The target is a bacterial diadenosine tetraphosphate (Ap4A) hydrolase, or a portion of one: MRKGHLLIVPKQHYATYFDIPGPTKQAMDTLLAEGKALLDQTYQPAGYNIGINVGAAAGQTVMHAHVHLIPRYTGDVPDPRGGVRKLIPAAVKRLLK

The starting design was an 81-residue minibinder: QNYADYYKAEVARTLGDVLILRIKNDEKVVDLDMVYDPDNNTFRLFVFTEDGHIYLFRYDYNTDEFSEPEEITEEEYYLLQ

Here is the predicted structure of the unmutated complex.
Amino acid sequence: MRKGHLLIVPKQHYATYFDIPGPTKQAMDTLLAEGKALLDQTYQPAGYNIGINVGAAAGQTVMHAHVHLIPRYTGDVPDPRGGVRKLIPAAVKRLLK
Amino acid sequence: QNYADYYKAEVARTLGDVLILRIKNDEKVVDLDMVYDPDNNTFRLFVFTEDGHIYLFRYDYNTDEFSEPEEITEEEYYLLQ
């Protein structure tokens, strides 16, 4: 169901997204757009989530910064409402009501 | 049959020092995890499949290529984090 998941990654080591220099972030933004275009041509997704984990409390296990580009398809989950807000259990409980 | 040969990690695009990474044949992939290896200055990319297999790919900065997939156990995955 999650076919086409892409990672946008700097070659140089930066521990977190906030450590990445401006010119490198600009290149990552350009490649994010190119990644979307590639996915649009290949899979025609219905939507996308873009995510970055910073720090262990947010689920970063990789101490090398990267961006997730996650294509979404109609019906890939029962209830997509809230998207990335569902990371917080209290938000999930509220949305289930 | 060797299911590892079905999956391939690759660099889909490059701009300057930034990459787009993807997994070919990823219809049954349920999760991706990436771990930096500071001792070798490289990435480990872990691919999790819906049938419970874990595949490891190593990135080579000199060739801009990923290794062939290596199937690993869950115990090995935790040791490489």

The site centred on a target strand running from Leu6 to Pro10. The binder's second strand lay alongside it, with backbone hydrogen bonds from binder Leu19 and Leu21 to target Val9 and Leu7. On one side, binder Leu15, Val18 and Ile20 met a target helix bearing Ala27, Met28 and Leu31. On the other, binder Met34, Tyr36 and Phe43 covered a patch formed by target Val9, His13, His64 and His66. Target Lys11, in the loop just past the strand, made a salt bridge with binder Asp64.

All structures and binding effects described here were computed, and none was measured. Each mutant was made from and compared with the best design so far, called the reference, beginning with the starting design.

## V30Q

The change V30Q, in the binder's third strand, left the ranking about where it was. Val30 had only grazed target Arg2, and glutamine found no lasting partner. With so little contact either way, the switch to a polar side chain seemed to matter little, and it was not kept.

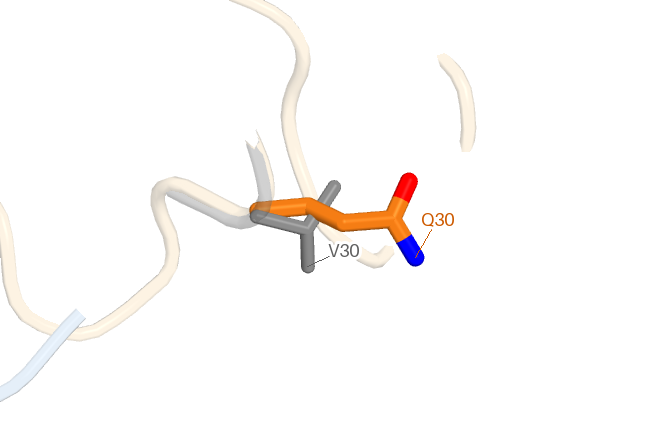
V30Q with the old binder laid onto the new pose, the old side chain gray and the new one orange; target residues, blue in other close-ups, are too distant to be drawn. Here and below, any dashes link polar atoms that lie close in one sampled model; a bond that most other predictions lack is treated as absent in the text.

## R13V and D64Y

Combining R13V in the first strand with D64Y in the sixth gave a poorer predicted binder. Arg13 had brushed target Leu31, Glu34 and Leu38, whereas valine settled against Leu31. Tyr64 leaned on target Lys11 but could not supply the aspartate's salt bridge, and binder Tyr61 traded its hydrogen bond to the Lys11 backbone for one to target His64. Both changes removed a charge near an opposite charge on the target, so either could have been costly.

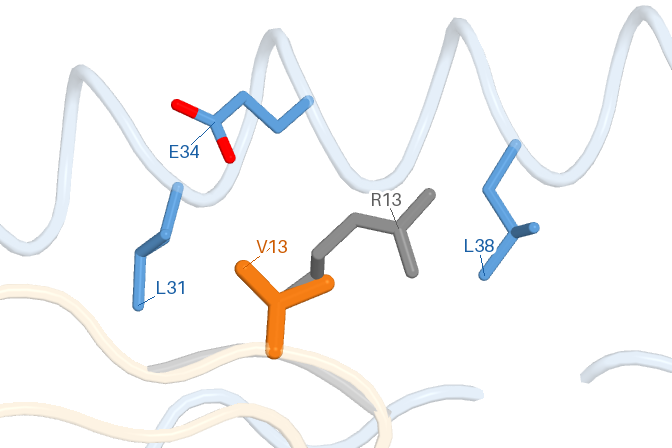
R13V beside target Leu31, Glu34 and Leu38.

## M34L

M34L, in the third strand, was superior by the score and became the reference. Methionine had rested on target Val9 and His66, and leucine kept both while also reaching His64. Leucine is similarly hydrophobic but branched and less flexible, which may have let it sit more snugly between the valine and the histidine rings.

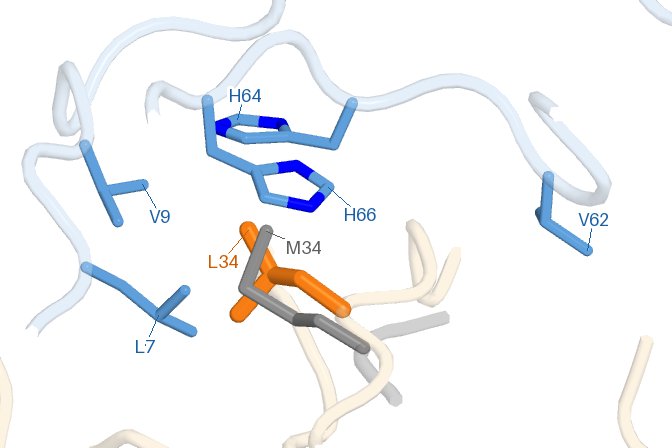
M34L among target Leu7, Val9, Val62, His64 and His66.

## D26Y

With D26Y, in the loop after the second strand, the mutant ranked level with the new reference. Aspartate had lain against target Lys3 and hydrogen-bonded to the Gly4 backbone, while tyrosine lay against Arg2 and His5. Elsewhere, the binder gained contacts around target Lys11 and Gln12, but its Leu21 and Leu32 lost some packing. The gains and losses may have cancelled, and Asp26 stayed.

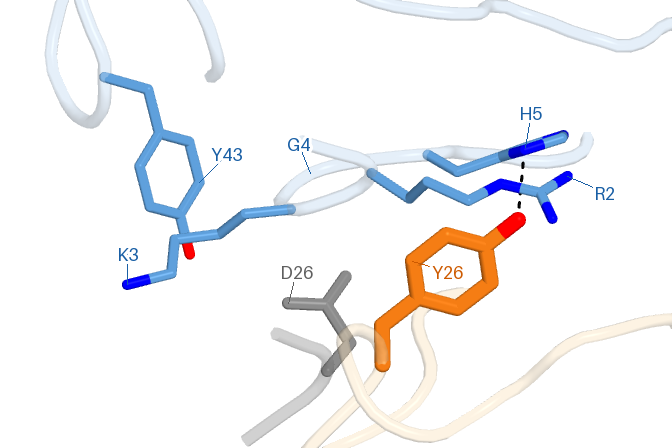
D26Y with target Arg2, Lys3, Gly4, His5 and Tyr43.

## D26Q and Y59D

D26Q together with Y59D, in the fifth strand, ranked far worse. Gln26 replaced the aspartate's contacts with a hydrogen bond to the backbone of target His5. Tyr59 had just reached target Lys11, and Asp59 made no stable contact. Since position 26 had tolerated tyrosine, one suspect is the loss of an aromatic ring for a charge within the binder's own sheet at 59. Neither change was tested alone, however, and the contacts do not explain so large a drop.

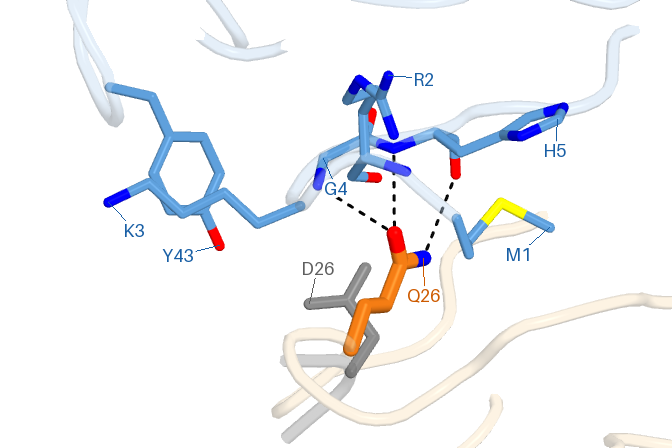
D26Q near target Met1 through His5 and Tyr43.

## L15V and N40E

The pair L15V and N40E made no clear difference to the score. In the first strand, the shorter Val15 still met target Ala27 and Leu31 but no longer reached Thr30, suggesting that this contact was dispensable. Loop position 40 did not engage the target as either asparagine or glutamate. Neither change was carried forward.

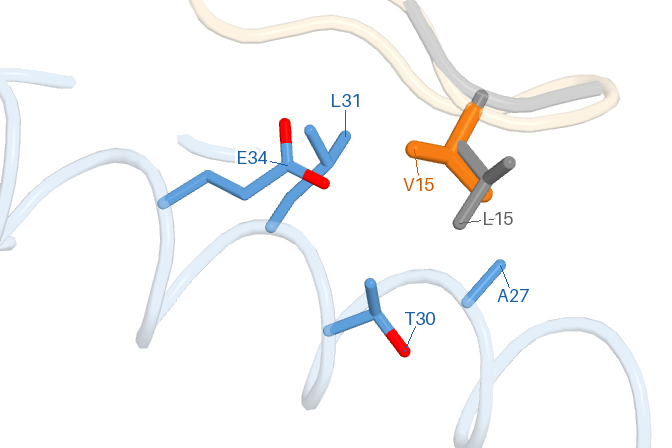
L15V facing target Ala27, Thr30, Leu31 and Glu34.

## A12V and L32W

A mutant carrying A12V in the first strand and L32W in the third was a comparable predicted binder. Position 12 skimmed target Leu38 before and after. Leu32 had contacted target His5 and Leu7, and the larger tryptophan spanned Leu7, Val62 and His66. Among other shifts, binder Arg13 gained a salt bridge to target Glu34, while binder Asp26 lost its bond to Gly4. There appeared to be room for a big ring but no net reward, and the reference stood.

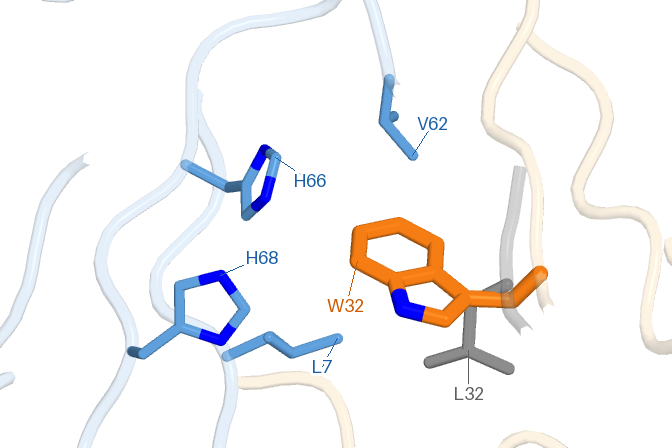
L32W with target Leu7, Val62, His66 and His68, the old binder laid onto the new pose.

## Q81F

Changing the binder's C-terminal residue, Q81F, produced a near tie in the ranking and was not adopted. Glutamine and phenylalanine both made only glancing contact with target Thr61. A hydrophobic ring usually helps when it can be buried, and this chain end probably gave it little cover.

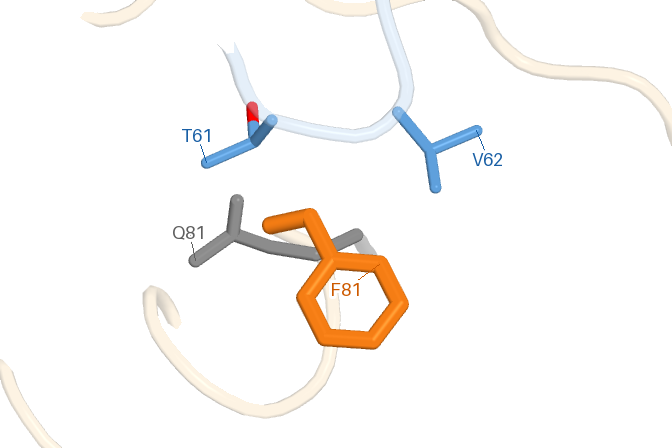
Q81F near target Thr61 and Val62.

## V18F

V18F, in the second strand, was inferior by the score. Valine had fitted against Ala27, Met28 and Leu31 of the target helix. Phenylalanine lost Leu31 and extended to the target's Val9, Pro10, Ile20 and Thr24, while binder Leu34 lost touch with target His64. Touching more residues need not mean a better fit: the ring may have crowded the space between strand and helix and nudged the rest of the interface.

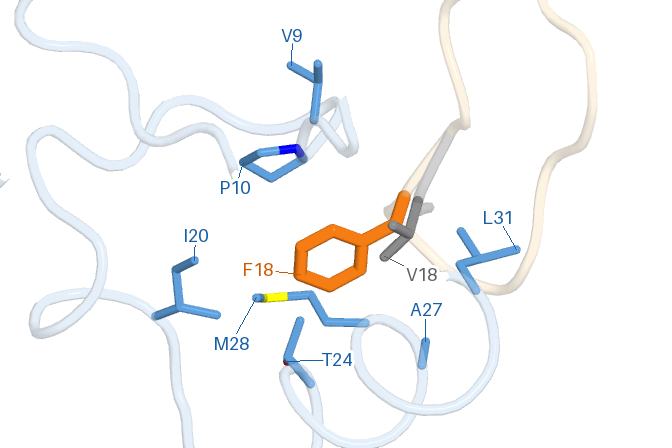
V18F among target Val9, Pro10, Ile20, Thr24, Ala27, Met28 and Leu31.

## L15R

The first-strand change L15R ranked about the same as the reference. Arginine preserved the packing against target Ala27, Thr30 and Leu31, presumably through its long hydrocarbon stem, and added a salt bridge to Glu34. Surface salt bridges often bring little because water already satisfies both charges, which may have been the case here. Leu15 was retained.

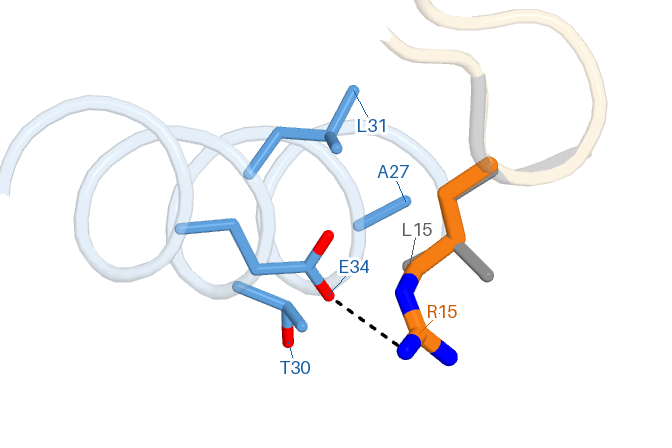
L15R alongside target Ala27, Thr30, Leu31 and Glu34.

## D33Q

D33Q, in the third strand, was neither superior nor inferior by the score. Asp33 had hydrogen-bonded to target Thr61 in the starting design but had no persistent contact in the current reference. The longer glutamine made that bond, apparently too small a benefit to register, and the reference was unchanged.

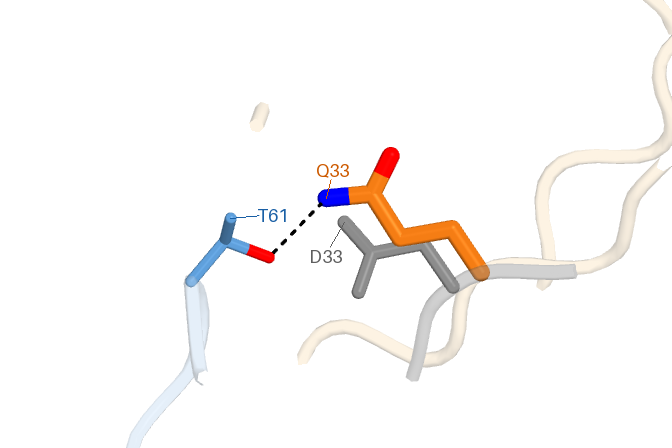
D33Q next to target Thr61.

## L19N and Y77A

Making L19N in the second strand and Y77A in the binder's helix yielded a poorer predicted binder. Asn19 kept the backbone bond to target Val9 and the contact with Lys11, and position 77 had no regular target partner in either form. The losses lay elsewhere: binder Phe43 came away from target Val9 and His64, and binder Leu32 from Leu7. A polar residue at 19 may have unsettled this hydrophobic cluster, though removing Tyr77 could also have loosened the binder's fold.

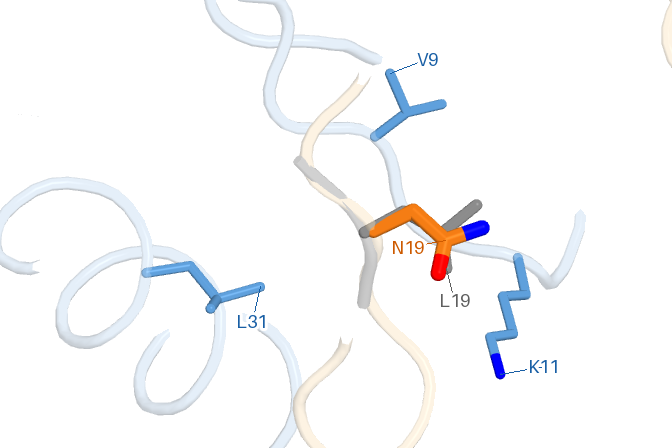
L19N with target Val9, Lys11 and Leu31.

## R22H

R22H, also in the second strand, ranked worse. Arginine and histidine both sat against target Leu6, so the contacts offer no clear explanation. Histidine is shorter and mostly uncharged, and either the lost reach or the lost charge may have mattered.

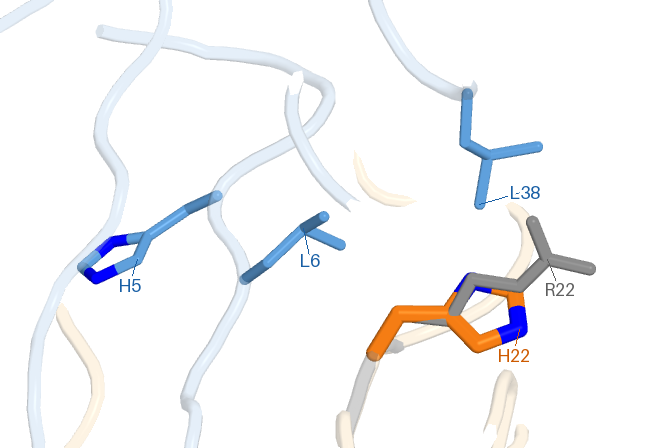
R22H beside target His5, Leu6 and Leu38.

## I20Y

The I20Y mutant, altered in the middle of the second strand, was a far poorer predicted binder. Isoleucine had nestled between Leu6 on the target strand and Leu31 on the target helix. Tyrosine kept Leu6, lost Leu31 and reached Ile8 and Gly35. A bulky ring with a polar hydroxyl probably suited this greasy seam badly, and new contacts from binder Arg13 to target Leu31 and Glu34 did not compensate.

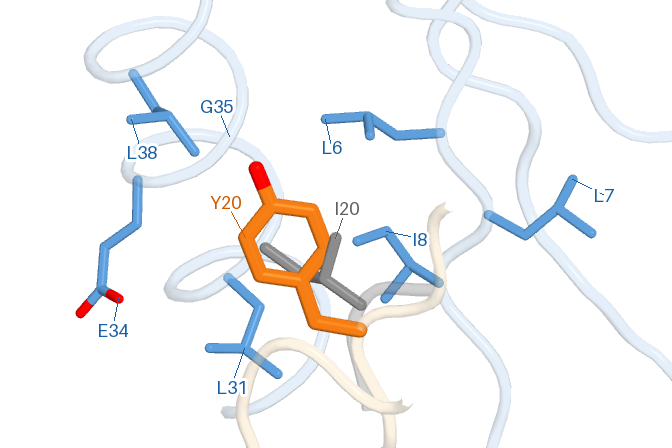
I20Y among target Leu6, Leu7, Ile8, Leu31, Glu34, Gly35 and Leu38.

## V35G and Y61L

V35G in the third strand, paired with Y61L in a loop, ranked better, and both changes entered the reference. Position 35 was only marginally in contact with target Val62 before and after. Leu61 stayed against target Lys11 without the tyrosine's hydrogen bond to its backbone. Elsewhere, binder Arg22 gained a hydrogen bond to target Tyr43, while binder Val18 and Leu34 lost contact with Ala27 and His64, respectively. The smaller residues may have let the binder settle differently, but the gain cannot be assigned to either one.

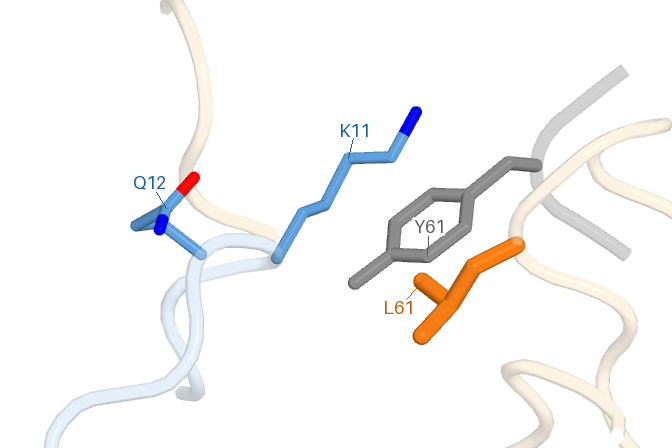
Y61L next to target Lys11 and Gln12.

## L32D and Y36H

Two third-strand changes, L32D and Y36H, left the mutant inferior by the score to the updated reference. Leu32 had covered target His5 and Leu7, whereas aspartate merely brushed Arg2 and His5. His36 held on to target His64 but lost the tyrosine's contact with His13, and the bond from binder Arg22 to target Tyr43 disappeared. Both changes thinned the packing, and a charge near the nonpolar Leu7 may have been unwelcome, but their effects were not separated.

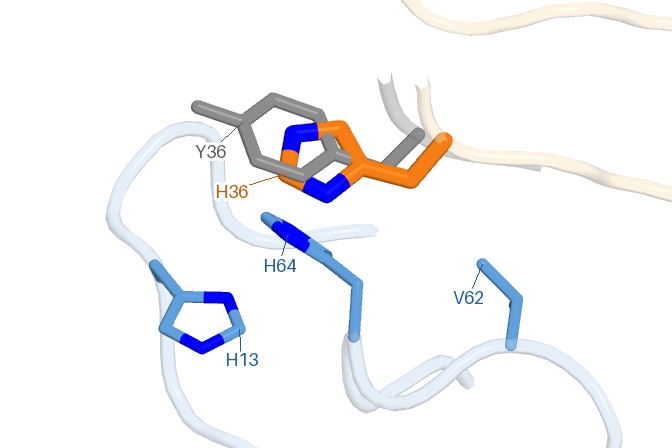
Y36H with target His13, Val62 and His64.

## F43G

F43G, in the fourth strand, ranked worse. The phenylalanine ring had bridged target Val9 and His64, and glycine, with no side chain, reached neither. The change probably left a hollow in the interface, and glycine's flexibility may also have weakened the strand.

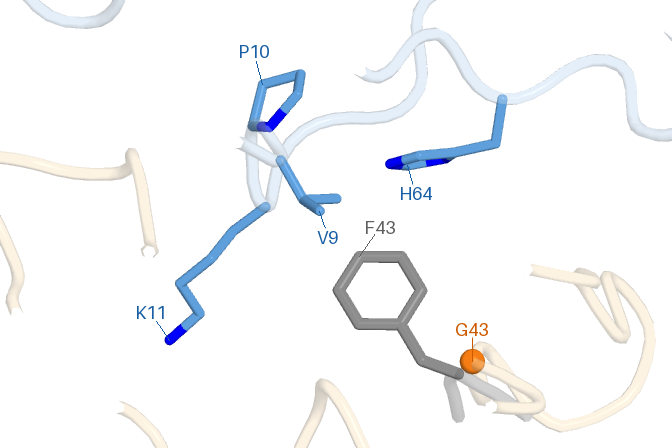
F43G facing target Val9, Pro10, Lys11 and His64.

## The overall best design

The best design carried M34L, V35G and Y61L: QNYADYYKAEVARTLGDVLILRIKNDEKVVDLDLGYDPDNNTFRLFVFTEDGHIYLFRYDLNTDEFSEPEEITEEEYYLLQ

It ranked far better than the starting design, and its interface was predicted with confidence.

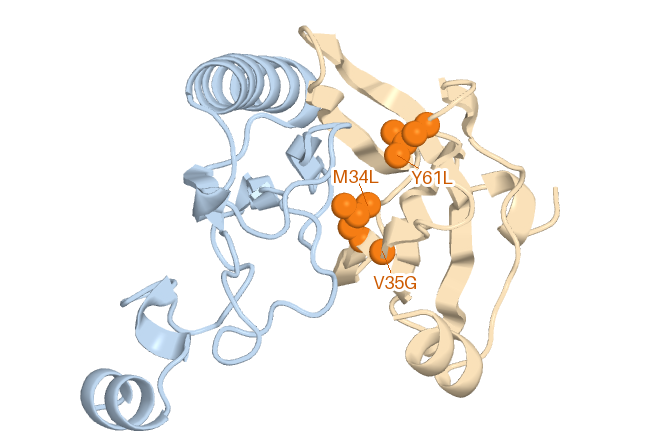
The final complex, with the target pale blue, the binder pale orange and the side chains that differ from the start as orange spheres.

## What this target wants

The predictions favor a binder that pairs its backbone with the target strand, through positions 17, 19 and 21, and packs well-sized hydrophobic side chains on both sides. Toward the target helix, that means compact, branched residues such as Val18 and Ile20, while position 15 is more forgiving. Toward target Leu7, Val9 and the histidines, they favor leucine over methionine at 34 and a ring at 43. Paired changes suggest, less firmly, keeping Leu19, Tyr36 and a hydrophobic residue at 32.

Around this core, the predictions prefer binder Arg22 to histidine and support Gly35 with Leu61 as a pair. The best design also retained Tyr59, along with Arg13 and Asp64 opposite target Glu34 and Lys11, though none of these was tested alone. Extra polar contacts from 15 or 33, or a ring at 26 or 81, brought no predicted advantage. The clearest things to avoid are stripping the side chain from 43 and forcing a bulky aromatic into 18 or, above all, 20.